The target is the fucolectin tachylectin-4 pentraxin-1 domain-containing protein of Petromyzon marinus, possibly a single domain of it.

Target sequence: IVVYGEAMQSSTAGPDHNASKAIDGTNGTNFCSGMCSATSYEWEPWFCITLDDVYTVDAVSITNRDDTEGIRLFGVHIKVGEWSNHSKNALCAGDIFVTPGQSVRFPCQSQLGRYVFIVIPGRMDSLSLCQVKLDVRAD

Starting minibinder sequence: QKIIEQNPKNSENLRENLIPFVKAYAKDEKEFSEKVIKVLERDSDEEEDLEKLEELKKEAKKLGPVSLNIIKMARKVKRLKREERRQ

Here is the predicted structure of the unmutated complex.
């Protein structure tokens, strides 16, 4: 199905790394070429896709940058729900990592949601995502 | 009471991709990473492996949060293997 969504993130490191880079449909992993979103270095950075309706979310796939800074993508939570505050939403997958340059599909528990969050909890870091894809079904 | 420490659906990434992740980290911390990989590749007594990881945790504290998280994940991999044997 065709699903419309908008990407936001807690902050933006620079003009070539806005949140929409993570949902533009490419599988590019080159950070320096502007293929990836990135937050600033901050406490508990997050990225969010806001869907145009509530859907059943079956999985979230994440593609990581292929350089050495991709090692930062660890200890990540994927949260899905109907709240714009990710702390109220249910966990799809917790304490995950994605190896630099790889894409990994993380199954959820067929959760209903309008918001899909990717969060680095409990530390200062920068969150960078080169692609985020959702497996969803109309509820 | 509740015993859902690991979900097989969520832990498959951990089992399959932790070693590649640690190998990527080896570009920054070669010696630490090689020691962790050796423990992860062993099919040995879980108790001995957890003791080795506890020793490596001391080194990881000096190296920073990536190294500490790697130790945490490595311990989860060893516990996952034990639970699979018990099934």
């Amino acid at each position: 199905i065709v699903v419309y969504g908008e990407a936001m993130q807690s902050s933006t490191a620079g003009p070539d790394h806005n949140a929409s880079k993570a949902i533009d449909g490419t599988n590019g992993t080159n950070f320096c070429s502007g293929m990836c979103s990135a937050t600033s270095y901050e406490w508990e950075p997050w990225f969010c896709i806001t869907l145009d309706d509530v859907y059943t979310v079956d999985a979230v796939s994440i593609t990581n940058r292929d350089d050495t800074e991709g090692i930062r993508l660890f200890g990540v939570h994927i949260k899905v729900g109907e709240w714009s505050n990710h702390s109220k939403n249910a966990l799809c997958a917790g304490d995950i990592f994605v190896t630099p340059g790889q894409s990994v599909r993380f199954p959820c528990q067929s959760q209903l949601g309008r918001y899909v969050f990717i969060v680095i909890p409990g530390r200062m870091d920068s969150l960078s995502l080169c692609q985020v894809k959702l497996d969803v079904r109309a509820d | 009471q509740k015993i859902i420490e690991q979900n097989p659906k969520n832990s498959e990434n951990l089992r399959e991709n932790l070693i590649p992740f640690v190998k990527a980290y080896a570009k920054d911390e070669k010696e630490f990473s090689e020691k962790v990989i050796k423990v992860l590749e062993r099919d040995s007594d879980e108790e001995e492996d957890l003791e080795k990881l506890e020793e490596l945790k001391k080194e990881a504290k000096k190296l920073g949060p990536v190294s500490l998280n790697i130790i945490k994940m490595a311990r989860k991999v060893k516990r996952l293997k034990r639970e699979e044997r018990r099934q």

All structures and binding outcomes here are predictions from computed models, not measurements.

Introducing Leu18 to Glu into the binder lowers its predicted affinity relative to the template, the best design so far and initially the starting sequence. Leu18, in helix 1, rests against target Phe97. Glutamate holds no steady contact and the binder docks differently, probably because a charged group makes a poor partner for an aromatic face.

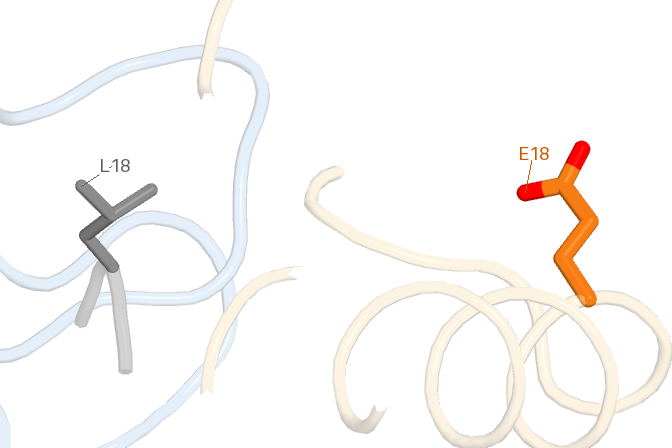
Leu18 to Glu, with the old binder overlaid on the new pose, the old side chain gray and the new one orange; target residues, blue in close-ups, are too distant to appear. Throughout, dashed lines are the polar contacts of just the one model drawn; only those that persist from model to model count as bonds in the text.

The next variant carries Lys72 to Asn in binder helix 4, and the predicted verdict is a loss. Lysine forms a salt bridge with target Asp95, whereas asparagine makes no lasting contact. The shorter, neutral side chain presumably lacks both the reach and the charge for this pairing.

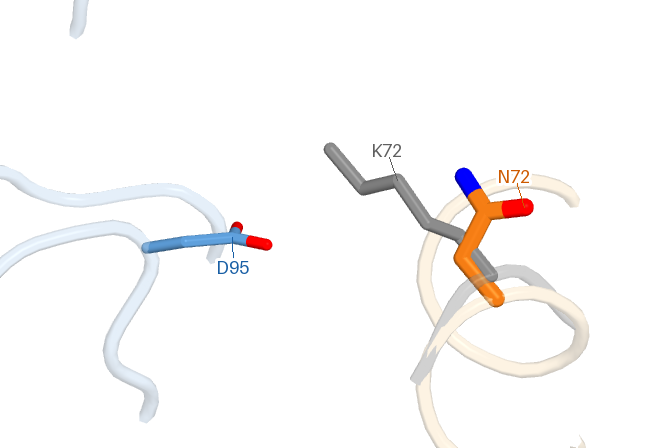
Lys72 to Asn, shown with target Asp95.

With Phe21 to Ala in binder helix 1, modeled binding drops sharply. The phenyl ring lies against target Ile71 and Phe97, and the variant yields no reliable docking arrangement. A methyl group is probably too small to cover these two hydrophobic side chains.

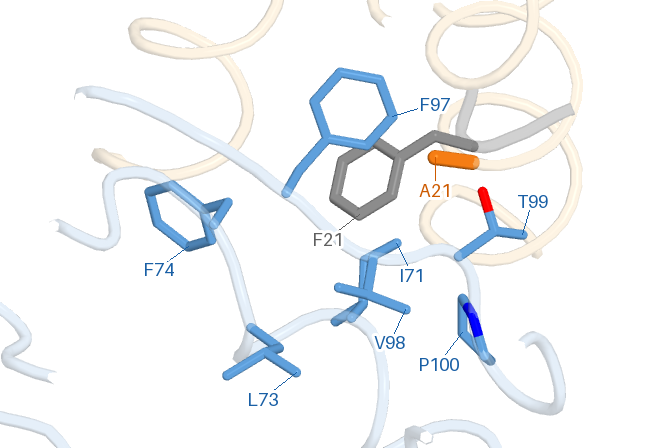
Phe21 to Ala, overlaid on the template's pose, with target residues including Ile71, Phe74 and Phe97.

Substituting Asn69 to Leu in binder helix 4 reduces predicted affinity. Asparagine touches target Phe74; leucine keeps that contact and adds target Arg123, while binder Leu18, Phe21 and Met73 also come against Phe74. These added contacts do not explain the loss, but they show that a longer list of contacts need not mean a better design.

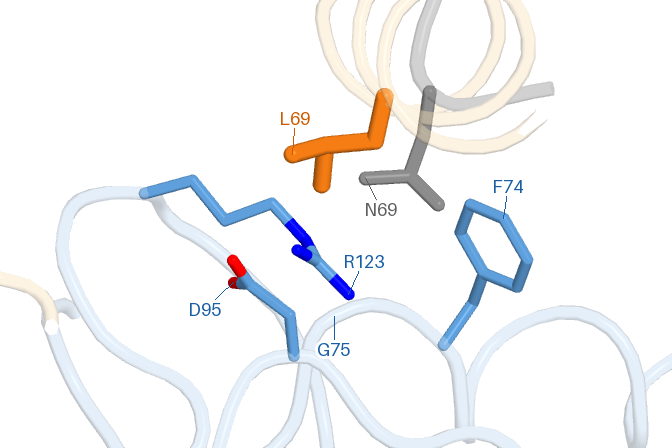
Asn69 to Leu, with target Phe74, Gly75, Asp95 and Arg123.

For binder Phe21 to Pro, the computed verdict is a large loss. The ring that meets target Ile71 and Phe97 is removed, and the binder cannot be placed with confidence. Proline may also strain helix 1, although the alanine result suggests that losing the ring is enough.

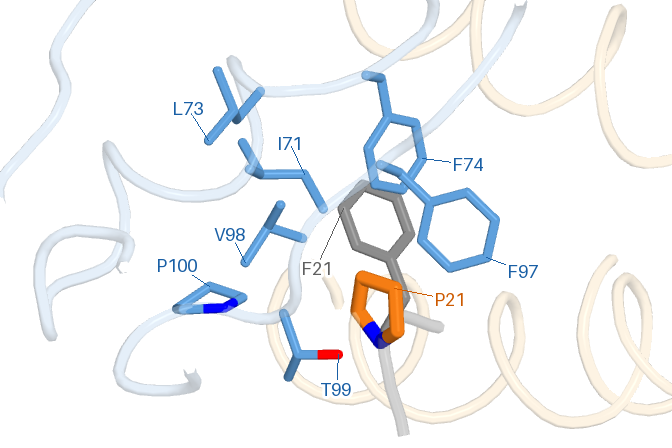
Phe21 to Pro, with target residues including Ile71, Phe74 and Phe97.

When the binder takes Phe21 to Asn, binding falls steeply in the model. Again no dependable complex emerges. A small polar amide appears no more able than alanine or proline to replace the ring against target Ile71 and Phe97.

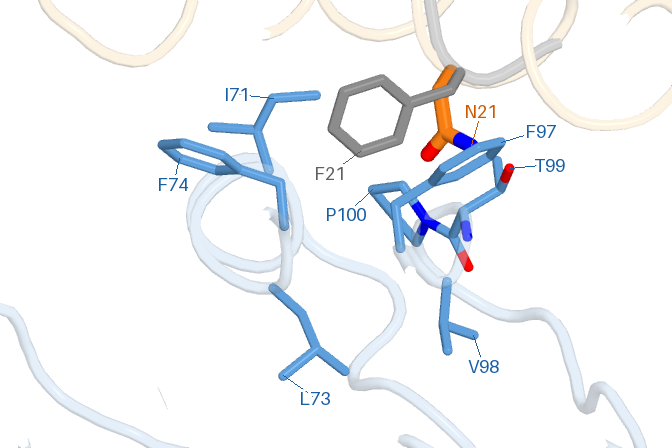
Phe21 to Asn, overlaid on the template's pose, near target Ile71, Phe74 and Phe97.

Introducing Leu18 to Tyr greatly lowers the binder's predicted affinity. Leucine's contact with target Phe97 gives way to an uncertain binding mode. Tyrosine can in principle pair with an aromatic ring, so its bulk may simply be hard to accommodate in this particular template.

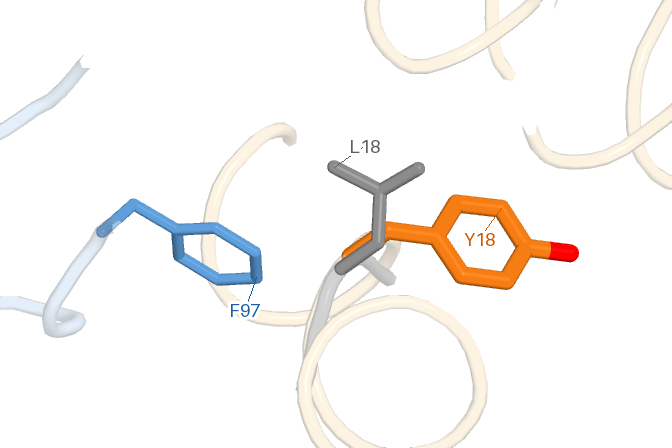
Leu18 to Tyr, shown with target Phe97.

Binder Lys72 to Asp registers as a predicted loss. The salt bridge to target Asp95 disappears, and no stable contact replaces it. Like charges may repel, but neutral asparagine also loses ground, so the missing lysine pairing is the simpler explanation.

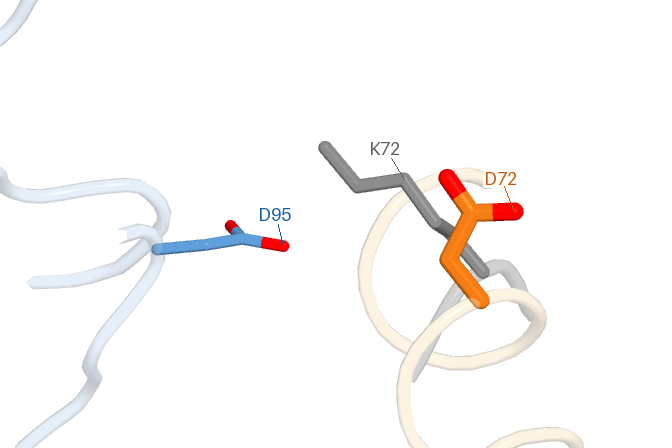
Lys72 to Asp, shown with target Asp95.

With Tyr25 to Ile in binder helix 1, modeled binding declines sharply. Tyrosine leans on target Ile71, whereas the variant has no trustworthy pose. Hydrophobicity alone seems insufficient here, perhaps because the short, branched isoleucine lacks the reach and flat face of a ring.

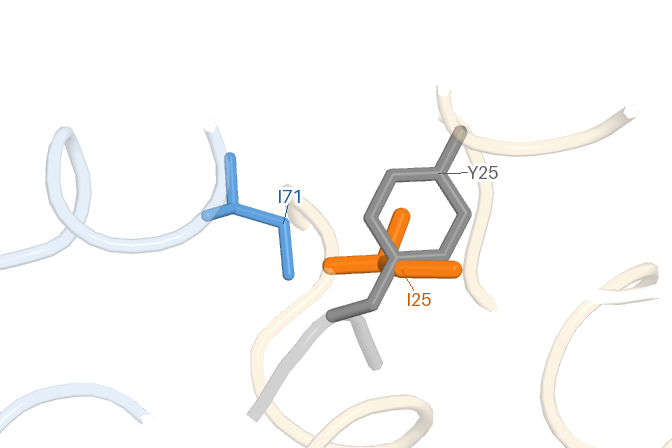
Tyr25 to Ile, shown with target Ile71.

Placing Lys76 to Tyr in binder helix 4 cuts predicted affinity substantially. In the template, Lys76 joins Lys72 in pairing with target Asp95; the variant finds no convincing position on the target. The lost charge, the added ring or both could be responsible.

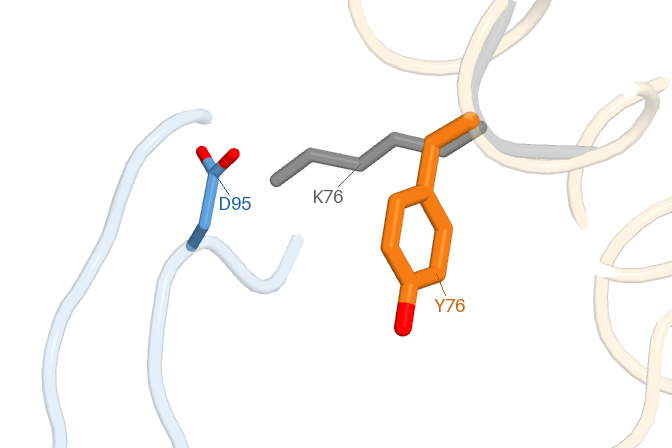
Lys76 to Tyr, overlaid on the template's pose, with target Asp95.

For binder Asn69 to Phe, the computed verdict is a large gain. Where asparagine meets only target Phe74, phenylalanine spans Phe74, Gly75, Asp95 and Phe97, and binder Pro65 also settles against Phe74. Because leucine is unfavorable here, the benefit probably comes from a broad, flat ring linking the two target phenylalanines rather than from hydrophobicity alone. This variant becomes the template.

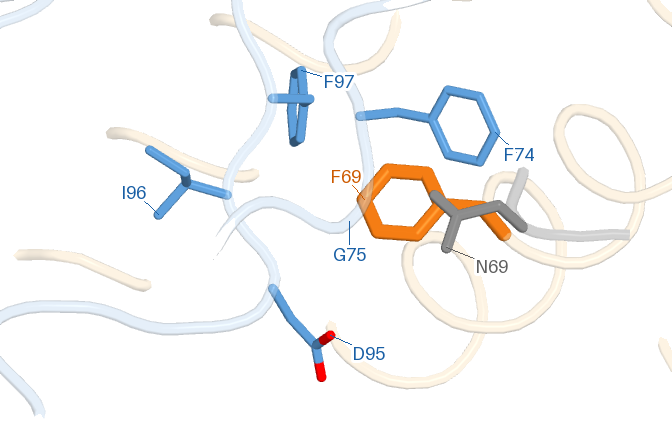
Asn69 to Phe, with target Phe74, Gly75, Asp95, Ile96 and Phe97.

When the new template takes Tyr25 to Phe, binding holds about steady in the model. Both rings contact target Ile71. Together with the earlier isoleucine result, this suggests that the ring matters and the hydroxyl is dispensable. The template keeps tyrosine.

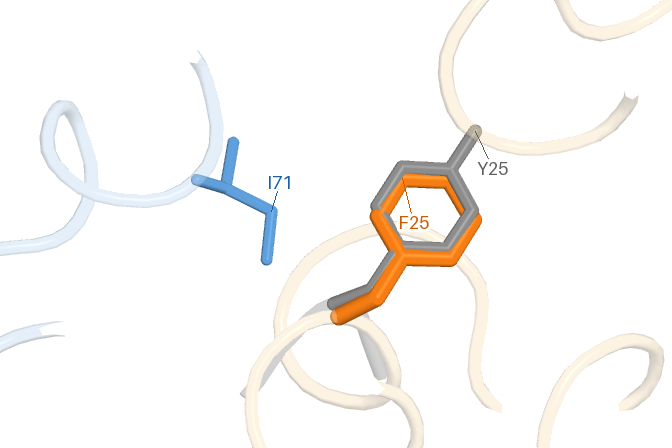
Tyr25 to Phe, shown with target Ile71.

Introducing Leu18 to Tyr, this time alongside Phe69, leaves the binder's predicted affinity about the same. Tyrosine retains leucine's contact with target Phe97. Binder Asn13 gains packing against Phe97 and a hydrogen bond to its backbone, and the backbone of binder Asn17 bonds to target Thr99, without net benefit. The same substitution is very costly in the starting design, so Phe69 may anchor the interface well enough to tolerate it. Leu18 stays.

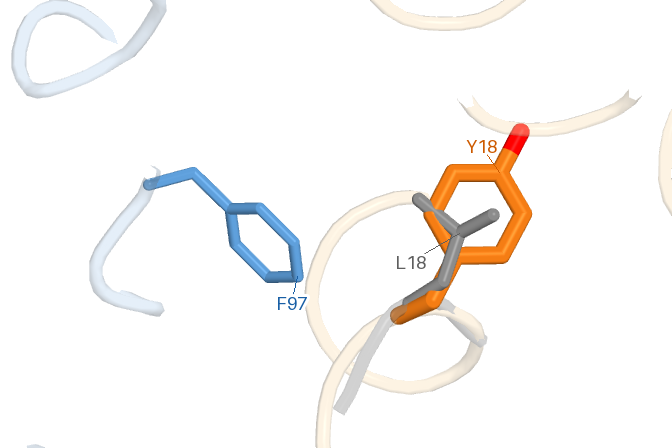
Leu18 to Tyr in the Phe69 template, shown with target Phe97.

Ala24 to Pro in binder helix 1 registers as a predicted gain. Alanine sits against target Pro100, which proline only grazes, and the binder shifts. Near its N terminus, Ile4 now forms a backbone-to-backbone hydrogen bond with target Arg105, while Glu5 lies against that arginine and makes a salt bridge with it. Binder Lys76 loses its salt bridge to target Asp95. The benefit therefore seems indirect, with proline perhaps altering the helix so that the N-terminal segment can pair with a target strand. This variant becomes the template.

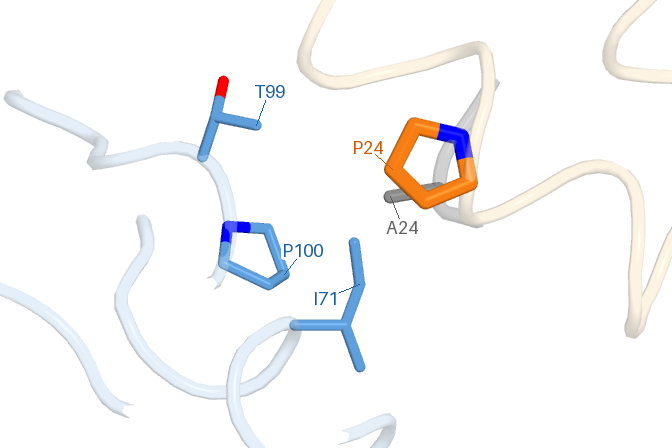
Ala24 to Pro, with target Ile71, Thr99 and Pro100.

With binder Phe21 to Arg, modeled binding drops steeply. In this template Phe21 contacts target Ile71, Phe74, Phe97 and Val98, and its backbone hydrogen-bonds to Thr99. The arginine variant gives no credible docked structure. Although large, arginine is flexible and charged, and likely a poor match for this nonpolar site.

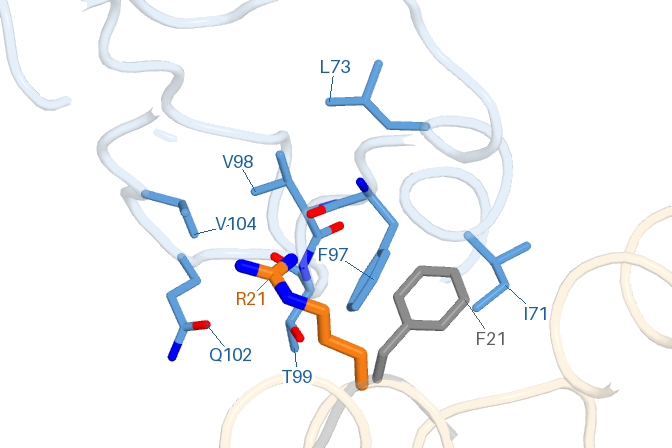
Phe21 to Arg, overlaid on the template's pose, with target residues including Ile71, Phe97, Val98 and Thr99.

Substituting Leu18 to Ile greatly reduces the binder's predicted affinity. Isoleucine still touches target Phe97, but the pose moves and binder Ile4 and Glu5 lose their interactions with target Arg105. Instead, binder Asn7 and Asn13 hydrogen-bond to the backbones of target Pro107 and Arg105, respectively, and binder Lys9 meets Pro107. Branching closer to the backbone may change how helix 1 seats, and the new contacts apparently do not compensate.

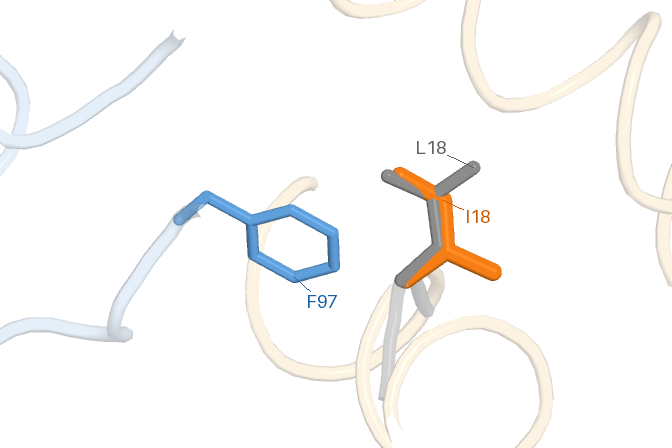
Leu18 to Ile, shown with target Phe97.

The best design overall carries Asn69 to Phe and Ala24 to Pro. Its interface is modeled with confidence, and it is predicted to bind far better than the starting design.

Final sequence: QKIIEQNPKNSENLRENLIPFVKPYAKDEKEFSEKVIKVLERDSDEEEDLEKLEELKKEAKKLGPVSLFIIKMARKVKRLKREERRQ

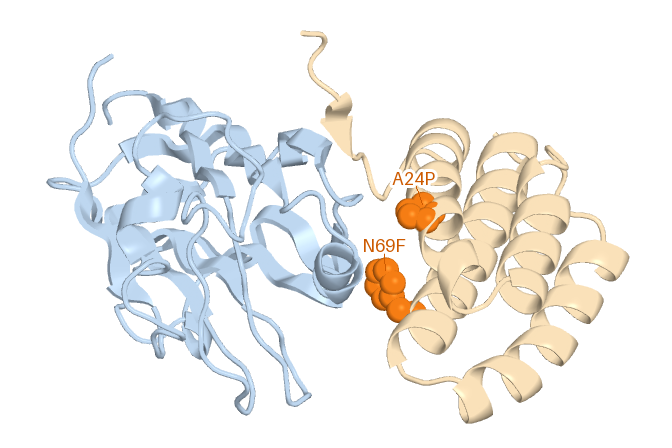
The final complex, with the target pale blue, the binder pale orange and the side chains that differ from the start as orange spheres.

For this target, the predictions favor covering the hydrophobic surface of Ile71, Phe74 and Phe97 with aromatic rings. Binder Phe21 contacts all three, Phe69 links the two phenylalanines, and position 25 accepts tyrosine or phenylalanine against Ile71. Leucine is the most dependable choice at binder position 18, where it joins Leu14, Asn17 and Met73 around target Phe97.

Beside this patch, the models favor binder Lys72 opposite target Asp95, and Pro24, which accompanies an N-terminal strand that pairs with target Arg105 through the backbones of Ile4 and Gln6 and the charge of Glu5. They disfavor small, polar or charged residues at position 21, leucine at 69, isoleucine at 18 or 25, glutamate at 18, and asparagine or aspartate at 72. Tyrosine at 18 is tolerated only in the template with Phe69, and tyrosine at 76 is unfavorable in the starting design, even though the final interface does without the Lys76 salt bridge.